# Side-chain substitutions in a nanobody against a Boletus edulis protein

The target was a ribonuclease H1 N-terminal domain-containing protein from Boletus edulis BED1.

Target sequence: MPVVTAPPVPTLLDSPVTTVKVNGQTIYRKTYKGTDFDVPKEDSEGPFYVITKGYRIGIIDNWGVASDAVTGVSGAVFCKVDTMEAALAKMLRAIDSKAAKVLEKK

Starting nanobody, numbered sequentially along the chain: QVQLVESGGGLVQPGGSLRLSCAASRSLKNALLYGWYRQAPGKERESVASHIFLGPIKYADSVKGRFTISRDNAKNTVYLQMNSLKPEDTAVYYCTTNYGLVLGRSWGQGTQVTVSS

Co-folded model of the target and the binder:
């Protein structure tokens, strides 16, 4: 097995993915700087909905699922992007700036 | 996992050029890292050229100005253009990627490059 020196974002690429079932749907998650966020399955081709404030935060490739995270919540922040690289740029920047937040239902 | 198949290796004289290709079994749109490593006999595998998401393309000092990494997303292929080849470039060259965040690091089986007069 080759030994690869650490990449510039080493903890994210090398960190374990976890899974959670929500209403029978498998959700993948990663952790960056202590913040958990949703990630799409490996064969997703987008589009990607990046939710930085909502009932869930992360990168979701299904509008039905993404809309559940942002509908009926004041202060939701999300956008649509076409590539996983763009999605990660927005998500990681939000975590780095402490702007990412899981919002509670009232 | 992503399957990676390298091609384009061979025997070339010093000063010559080769272009290596790495065909990926999935769209490179989701590749968060792609690169080329090489391993000469008796040596550890070393990075030659790589691009990690949100970062610049990096080259080993020994190949800067001579090698160029690129990719063609329409063909799902990563390239390594190798110019001004030297005997010390002789190695097995491996393509590698981190495909998305769910799949881990994948490696090709390698292609031999031999630079010899």
């Amino acid at each position: 097995m080759p030994v690869v020196t650490a990449p510039p974002v080493p903890t994210l690429l090398d960190s374990p993915v976890t899974t959670v079932k929500v209403n029978g749907q498998t959700i993948y998650r990663k952790t960056y700087k202590g913040t958990d966020f949703d990630v799409p399955k490996e064969d997703s081709e987008g589009p990607f909905y990046v939710i930085t404030k909502g009932y869930r935060i992360g990168i979701i490739d299904n509008w039905g699922v993404a809309s559940d995270a942002v509908t009926g919540v004041s202060g939701a922040v999300f956008c649509k992007v076409d590539t996983m690289e763009a999605a990660l740029a927005k998500m990681l920047r939000a975590i780095d700036s402490k702007a990412a937040k899981v919002l509670e239902k009232k | 996992q992503v399957q990676l198949v390298e091609s384009g290796g061979g025997l070339v004289q010093p000063g010559g050029s080769l272009r290596l290709s790495c065909a990926a079994s999935r769209s490179l749109k989701n590749a968060l890292l792609y690169g080329w490593y090489r391993q000469a006999p008796g040596k550890e595998r070393e990075s030659v050229a790589s691009h990690i998401f949100l970062g610049p393309i990096k080259y080993a000092d020994s190949v800067k100005g001579r090698f160029t990494i690129s990719r063609d997303n329409a063909k799902n292929t990563v390239y390594l253009q190798m110019n001004s080849l030297k005997p010390e470039d002789t190695a097995v060259y491996y393509c590698t990627t981190n495909y998305g965040l769910v799949l881990g690091r994948s490696w090709g089986q390698g292609t031999q490059v031999t630079v010899s007069s």

All structures and effects on binding described here were predicted from computer models of the interface, not measured.

1. The substitutions L32K/F53V reduced predicted binding relative to the starting design. L32 in CDR1 had rested against target L13 and L88, and F53 in CDR2 against target V9, E85 and L88. The variant could not be placed reliably, but a charge and a much smaller side chain may both have suited this largely nonpolar surface poorly.

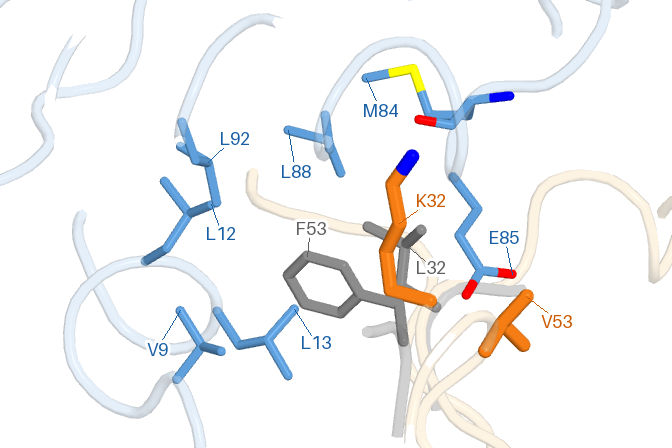
F53V and L32K laid onto the earlier pose near target V9, L13 and L88, with old side chains gray, new ones orange and target residues blue. Here and below, any dashes link polar atoms that lie close in one sampled model; the text follows the consensus of the predictions, so the two can differ.

2. R26T/F53R/L54F/L103P scored far below the starting design. L54 in CDR2 had made a backbone hydrogen bond to target E85 and touched A89. L103 in CDR3 had lain against target E42, which R26 in CDR1 only grazed. No dependable pose emerged; arginine on a hydrophobic patch and proline's constraint on the loop were both possible causes.

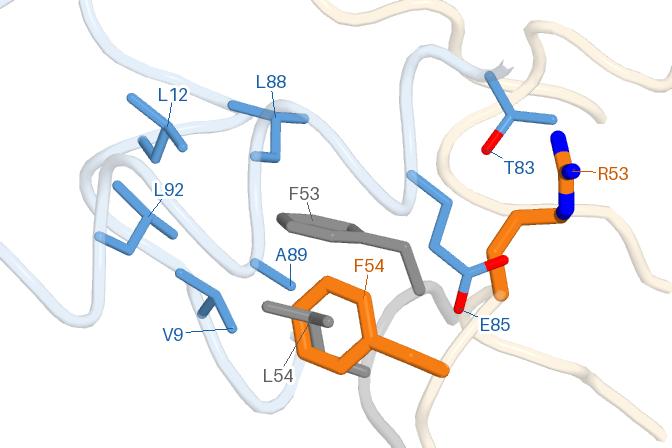
L54F and F53R superimposed on the earlier pose, beside target V9, E85, L88 and A89.

3. With V102L/R105W, both in CDR3, the modelled interaction got weaker. V102 had sat against target Y28, K41 and E42, and R105 against target V4. Both replacements were bulkier, but the variant's position was too uncertain to show whether crowding was responsible.

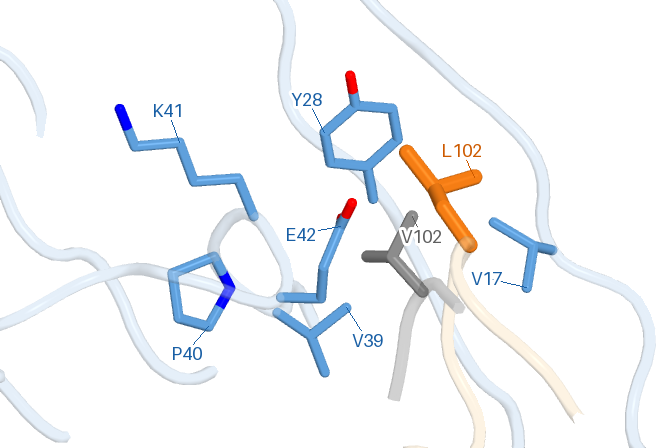
V102L with target Y28, K41 and E42.

4. R26L/L54A was expected to reduce affinity greatly, and the starting design remained the best so far. The binding geometry was unresolved. Since R26 had made only marginal contact, the likelier cause was that alanine could not reach across target E85 and A89 as leucine had, although the pair did not separate the effects.

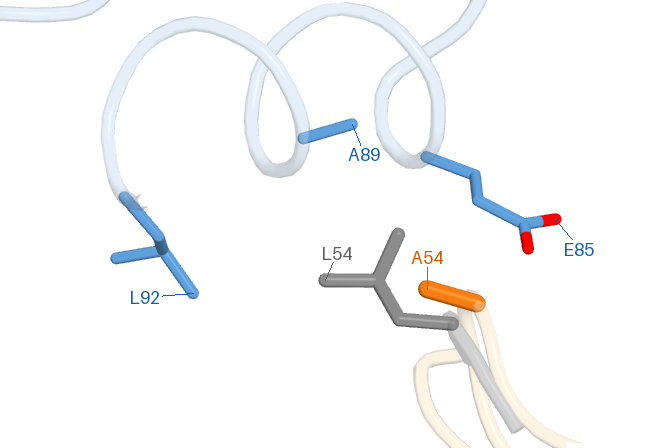
L54A placed on the earlier pose, near target E85, A89 and L92.

5. The L32H/L54W variant was predicted to bind much more weakly. Rings replaced the leucine beside target L13 and L88 and the leucine beside target E85 and A89. The model settled on no clear arrangement, so a poor fit of these rigid groups against the target's helices was only an inference.

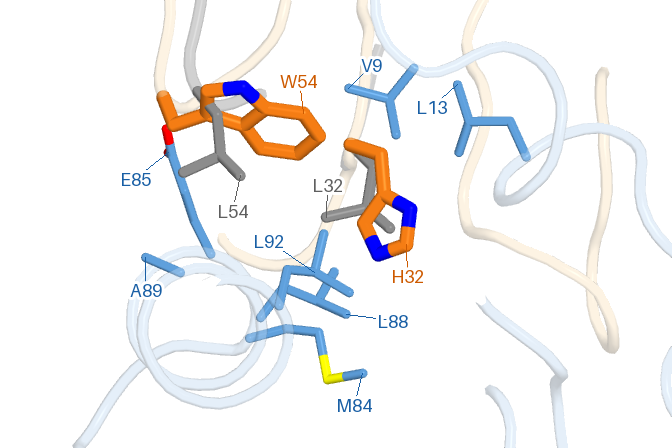
L54W and L32H overlaid on the earlier pose, with target L13, E85, L88 and A89.

6. L33R/N98Q improved predicted binding and became the best design so far. Both original residues had simply touched target L13. R33 in CDR1 kept that contact and added a salt bridge to target D14, while the longer Q98 in CDR3 hydrogen-bonded to the L13 backbone. Binder G100 and V102 also gained backbone hydrogen bonds to target E42. These polar pairings apparently outweighed the loss of N30's bond to target S44 and of L101's contacts with target L12 and F37.

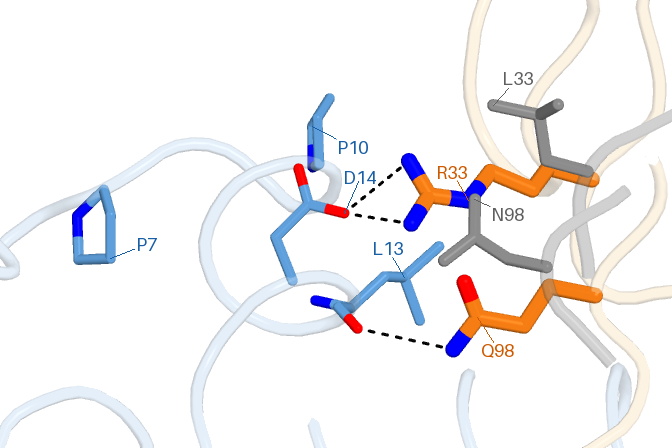
L33R and N98Q beside target P10, L13 and D14.

7. R33W/Q98W, made on this new background, scored far below it. Tryptophan could not reproduce the salt bridge to target D14 and was a bulky replacement for the glutamine bonded to the L13 backbone. Losing those pairings probably mattered, though no trustworthy pose was available to confirm it.

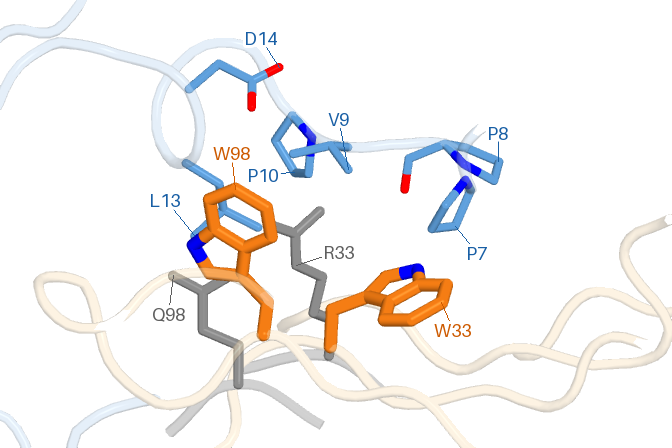
R33W and Q98W near target P10, L13 and D14.

8. Under L101E/R105Y the modelled interaction became much weaker. L101 in CDR3 had nestled among target K30, V39, M84 and L88, with a backbone hydrogen bond to K30, whereas R105 had only brushed target D14. The variant's placement was uncertain, but the cost of burying a carboxylate in that mostly hydrophobic pocket offered a plausible explanation.

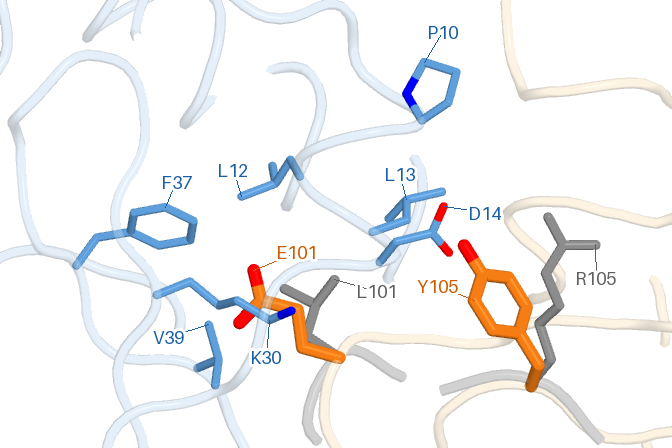
L101E and R105Y set onto the earlier pose, with target L13, D14, K30 and V39.

9. N30Q/F53I was expected to enhance affinity and was carried forward. I53 retained target E85 and L88 but gave up phenylalanine's contacts with V9 and L13, and the neighboring binder L54 gained contact with target L88. Position 30 in CDR1 stayed peripheral, and binder R26 lost a salt bridge to target E45. The contacts did not clearly explain the gain, though isoleucine may have let CDR2 sit more snugly.

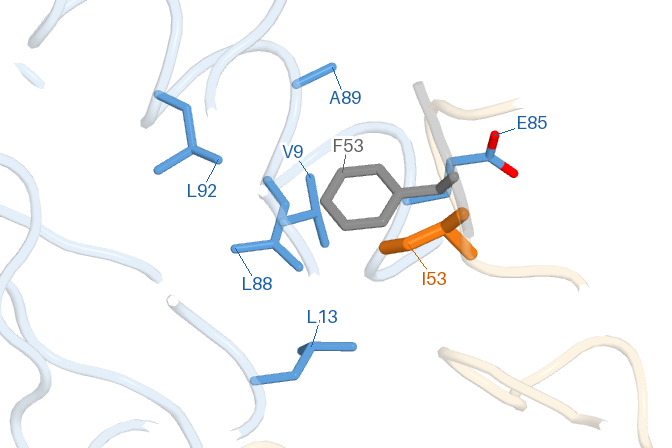
F53I among target V9, L13, E85 and L88.

10. Predicted binding fell sharply with L32A/L54F. A32 still touched target L13, and F54 met the same target residues as leucine had: V9, E85, L88 and A89. The contacts therefore did not account for the loss. Still, every variant that replaced L54, with a smaller or a larger residue, had fared badly, which suggested that leucine's shape mattered.

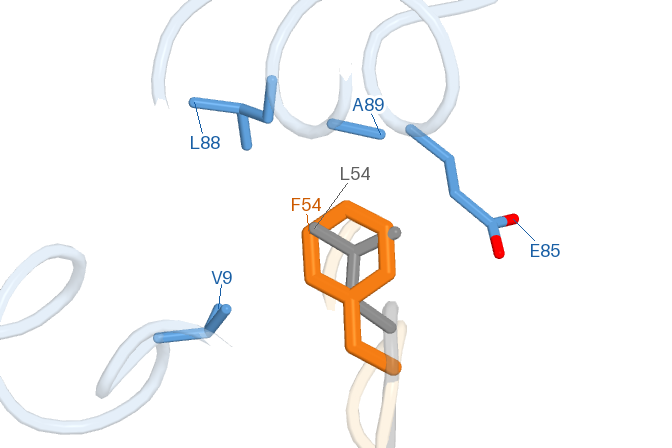
L54F against target V9, E85, L88 and A89.

11. L32Y/L101I scored well below the best design so far. Y32 reached beyond target L13 to M84 and L88. I101 lost M84 and the backbone hydrogen bond to target K30, instead touching L13 and bonding to E42. The tyrosine ring or isoleucine's branch near the backbone may have displaced CDR3, and the added contacts did not compensate.

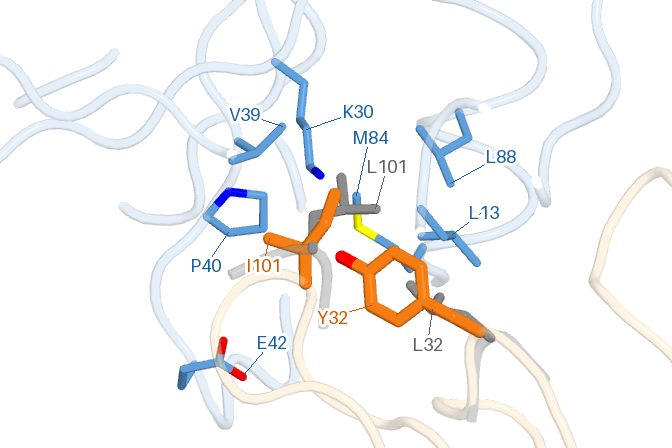
L101I and L32Y with target L13, K30, V39, E42 and M84.

12. The CDR3 variant Y99L/L103R was predicted to bind more tightly and became the best design so far. Y99 had hardly reached target E42, whereas L99 lay against D43. R103 kept leucine's contact and backbone hydrogen bond with E42, and its charge probably suited this acidic loop. Elsewhere, binder R26 formed a salt bridge to target D43, and Q30 engaged target F48 and the D82 backbone.

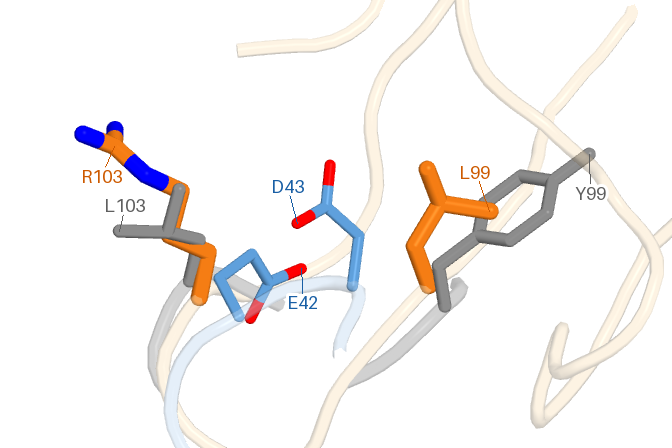
L103R and Y99L beside target E42 and D43.

13. G55R/L99V left predicted binding essentially unchanged and was not kept. G55 in CDR2 had made no stable contact, and arginine only skimmed target P7, P8 and P10. Valine at position 99 exchanged contact with target D43 for E42. Neither substitution appeared to add a substantial interaction.

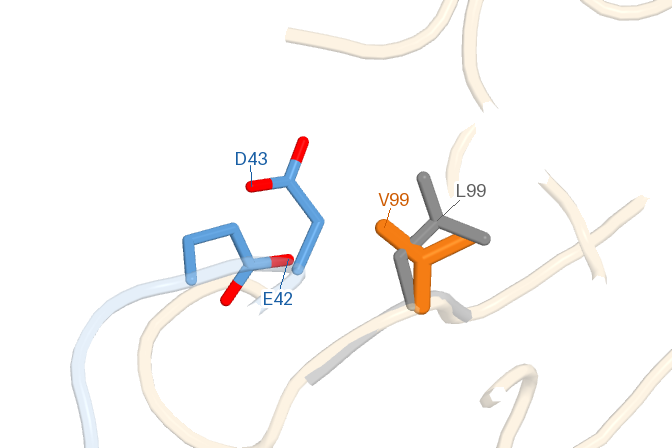
L99V next to target E42 and D43.

14. With K29R/G55V/G100S/L101M the modelled interaction got stronger, and all four substitutions were retained. M101 preserved leucine's contacts with target K30, V39 and M84, including the backbone hydrogen bond, and also reached L12 and L13, perhaps because its flexible, unbranched chain fitted the pocket better. V55 added nonpolar contact with target V9, while R29 in CDR1, like lysine, scarcely met target E45. S100 lay against target E42, whose backbone-mediated bonds with CDR3 gave way to a salt bridge from R103. Binder Q30 also bonded to the target E45 backbone. No single substitution could be credited.

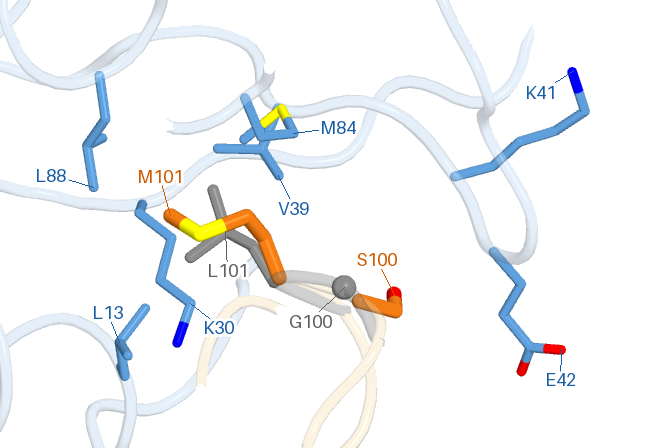
L101M and G100S with target L13, K30, V39, E42 and M84.

15. Q30N/R33L/Q98L/V102L was expected to reduce affinity substantially. The shorter N30 kept its hydrogen bond to the target M84 backbone but lost those to E45 and D82. L33 made no lasting contact, forfeiting the salt bridge to target D14, and L98 touched target L13 without hydrogen-bonding to it. Binder L54 also lost its bond to target E85. The extra reach of L102 to target V17 apparently could not offset these polar losses.

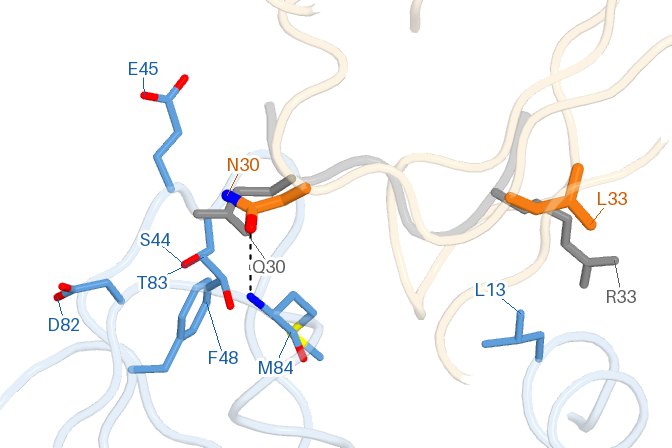
Q30N and R33L with target L13, E45, F48, D82 and M84.

16. Q30N/V55R/M101L/R105P scored below the best design so far. N30 again lacked glutamine's bonds to target E45 and D82, R55 lost valine's contact with target V9, and L101 no longer reached target L12 or L13. P105 gave up only a faint contact with target D14. The decline probably reflected some combination of lost hydrogen bonding and thinner hydrophobic packing.

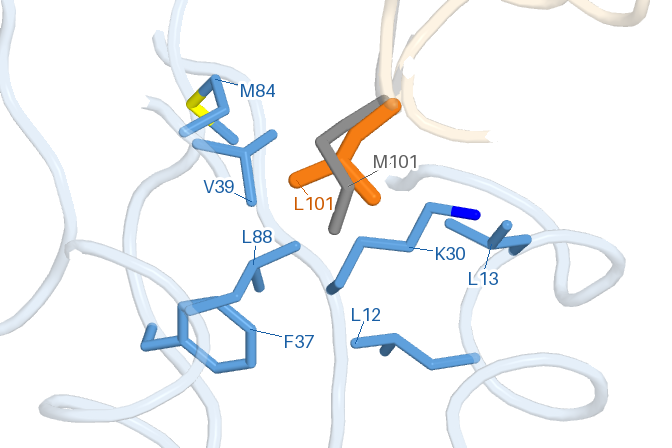
M101L among target L12, L13, K30, V39 and M84.

17. Q30Y/I52W was predicted to bind far more weakly. Y30 touched target E45 but made none of glutamine's hydrogen bonds. In CDR2, I52 had rested on target P10, whereas W52 only grazed L13 and D14. Binder L54 and Q98 also lost their hydrogen bonds to target E85 and L13, suggesting that the large rings had shifted the wider interface.

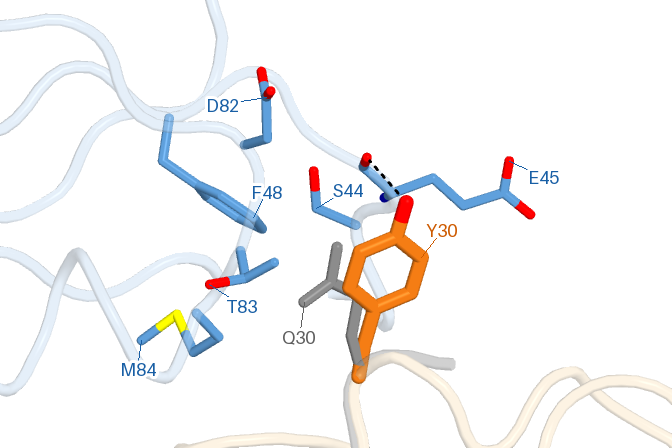
Q30Y near target E45, F48, D82 and M84.

The best design overall was variant 14, which carried K29R/N30Q/L33R/F53I/G55V/N98Q/Y99L/G100S/L101M/L103R. Its interface was modelled with confidence, and it was predicted to bind much more tightly than the starting nanobody.

Final sequence: QVQLVESGGGLVQPGGSLRLSCAASRSLRQALRYGWYRQAPGKERESVASHIILVPIKYADSVKGRFTISRDNAKNTVYLQMNSLKPEDTAVYYCTTQLSMVRGRSWGQGTQVTVSS

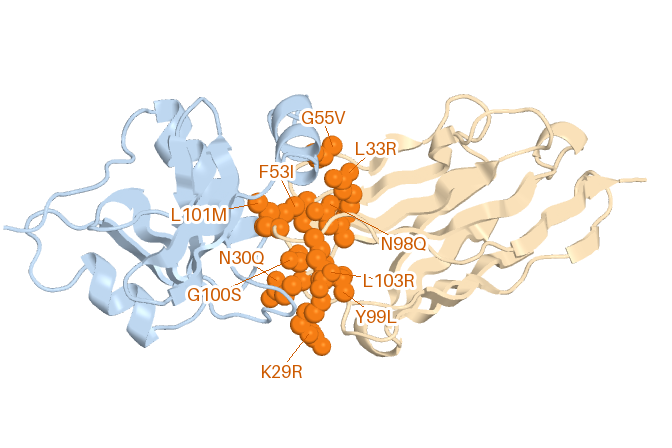
The whole final complex, with the target pale blue, the binder pale orange and side chains that differ from the start shown as orange spheres.

The predictions favored aliphatic side chains of moderate size on the target's hydrophobic surface, although substitutions were always tested in groups and individual preferences remained inferences. Binder M101 filled the pocket formed by target L12, L13, K30, V39 and M84, with V102 alongside on target Y28, K41 and E42. L32 covered target L13 and M84, while I52, I53, L54 and V55 together covered target V9, P10, E85, L88 and A89.

Around this core, the predictions favored long polar side chains. Binder arginines at 26, 33 and 103 paired with target D43, D14 and E42, respectively, and glutamines at 30 and 98 reached the target backbone. Changes to avoid, on this evidence, were replacing L32 or L54, placing a charge at 53 or 101 or isoleucine at 101, shortening Q30, stripping the polar groups from 33 and 98, and introducing large aromatic rings at 30, 33, 52 or 98.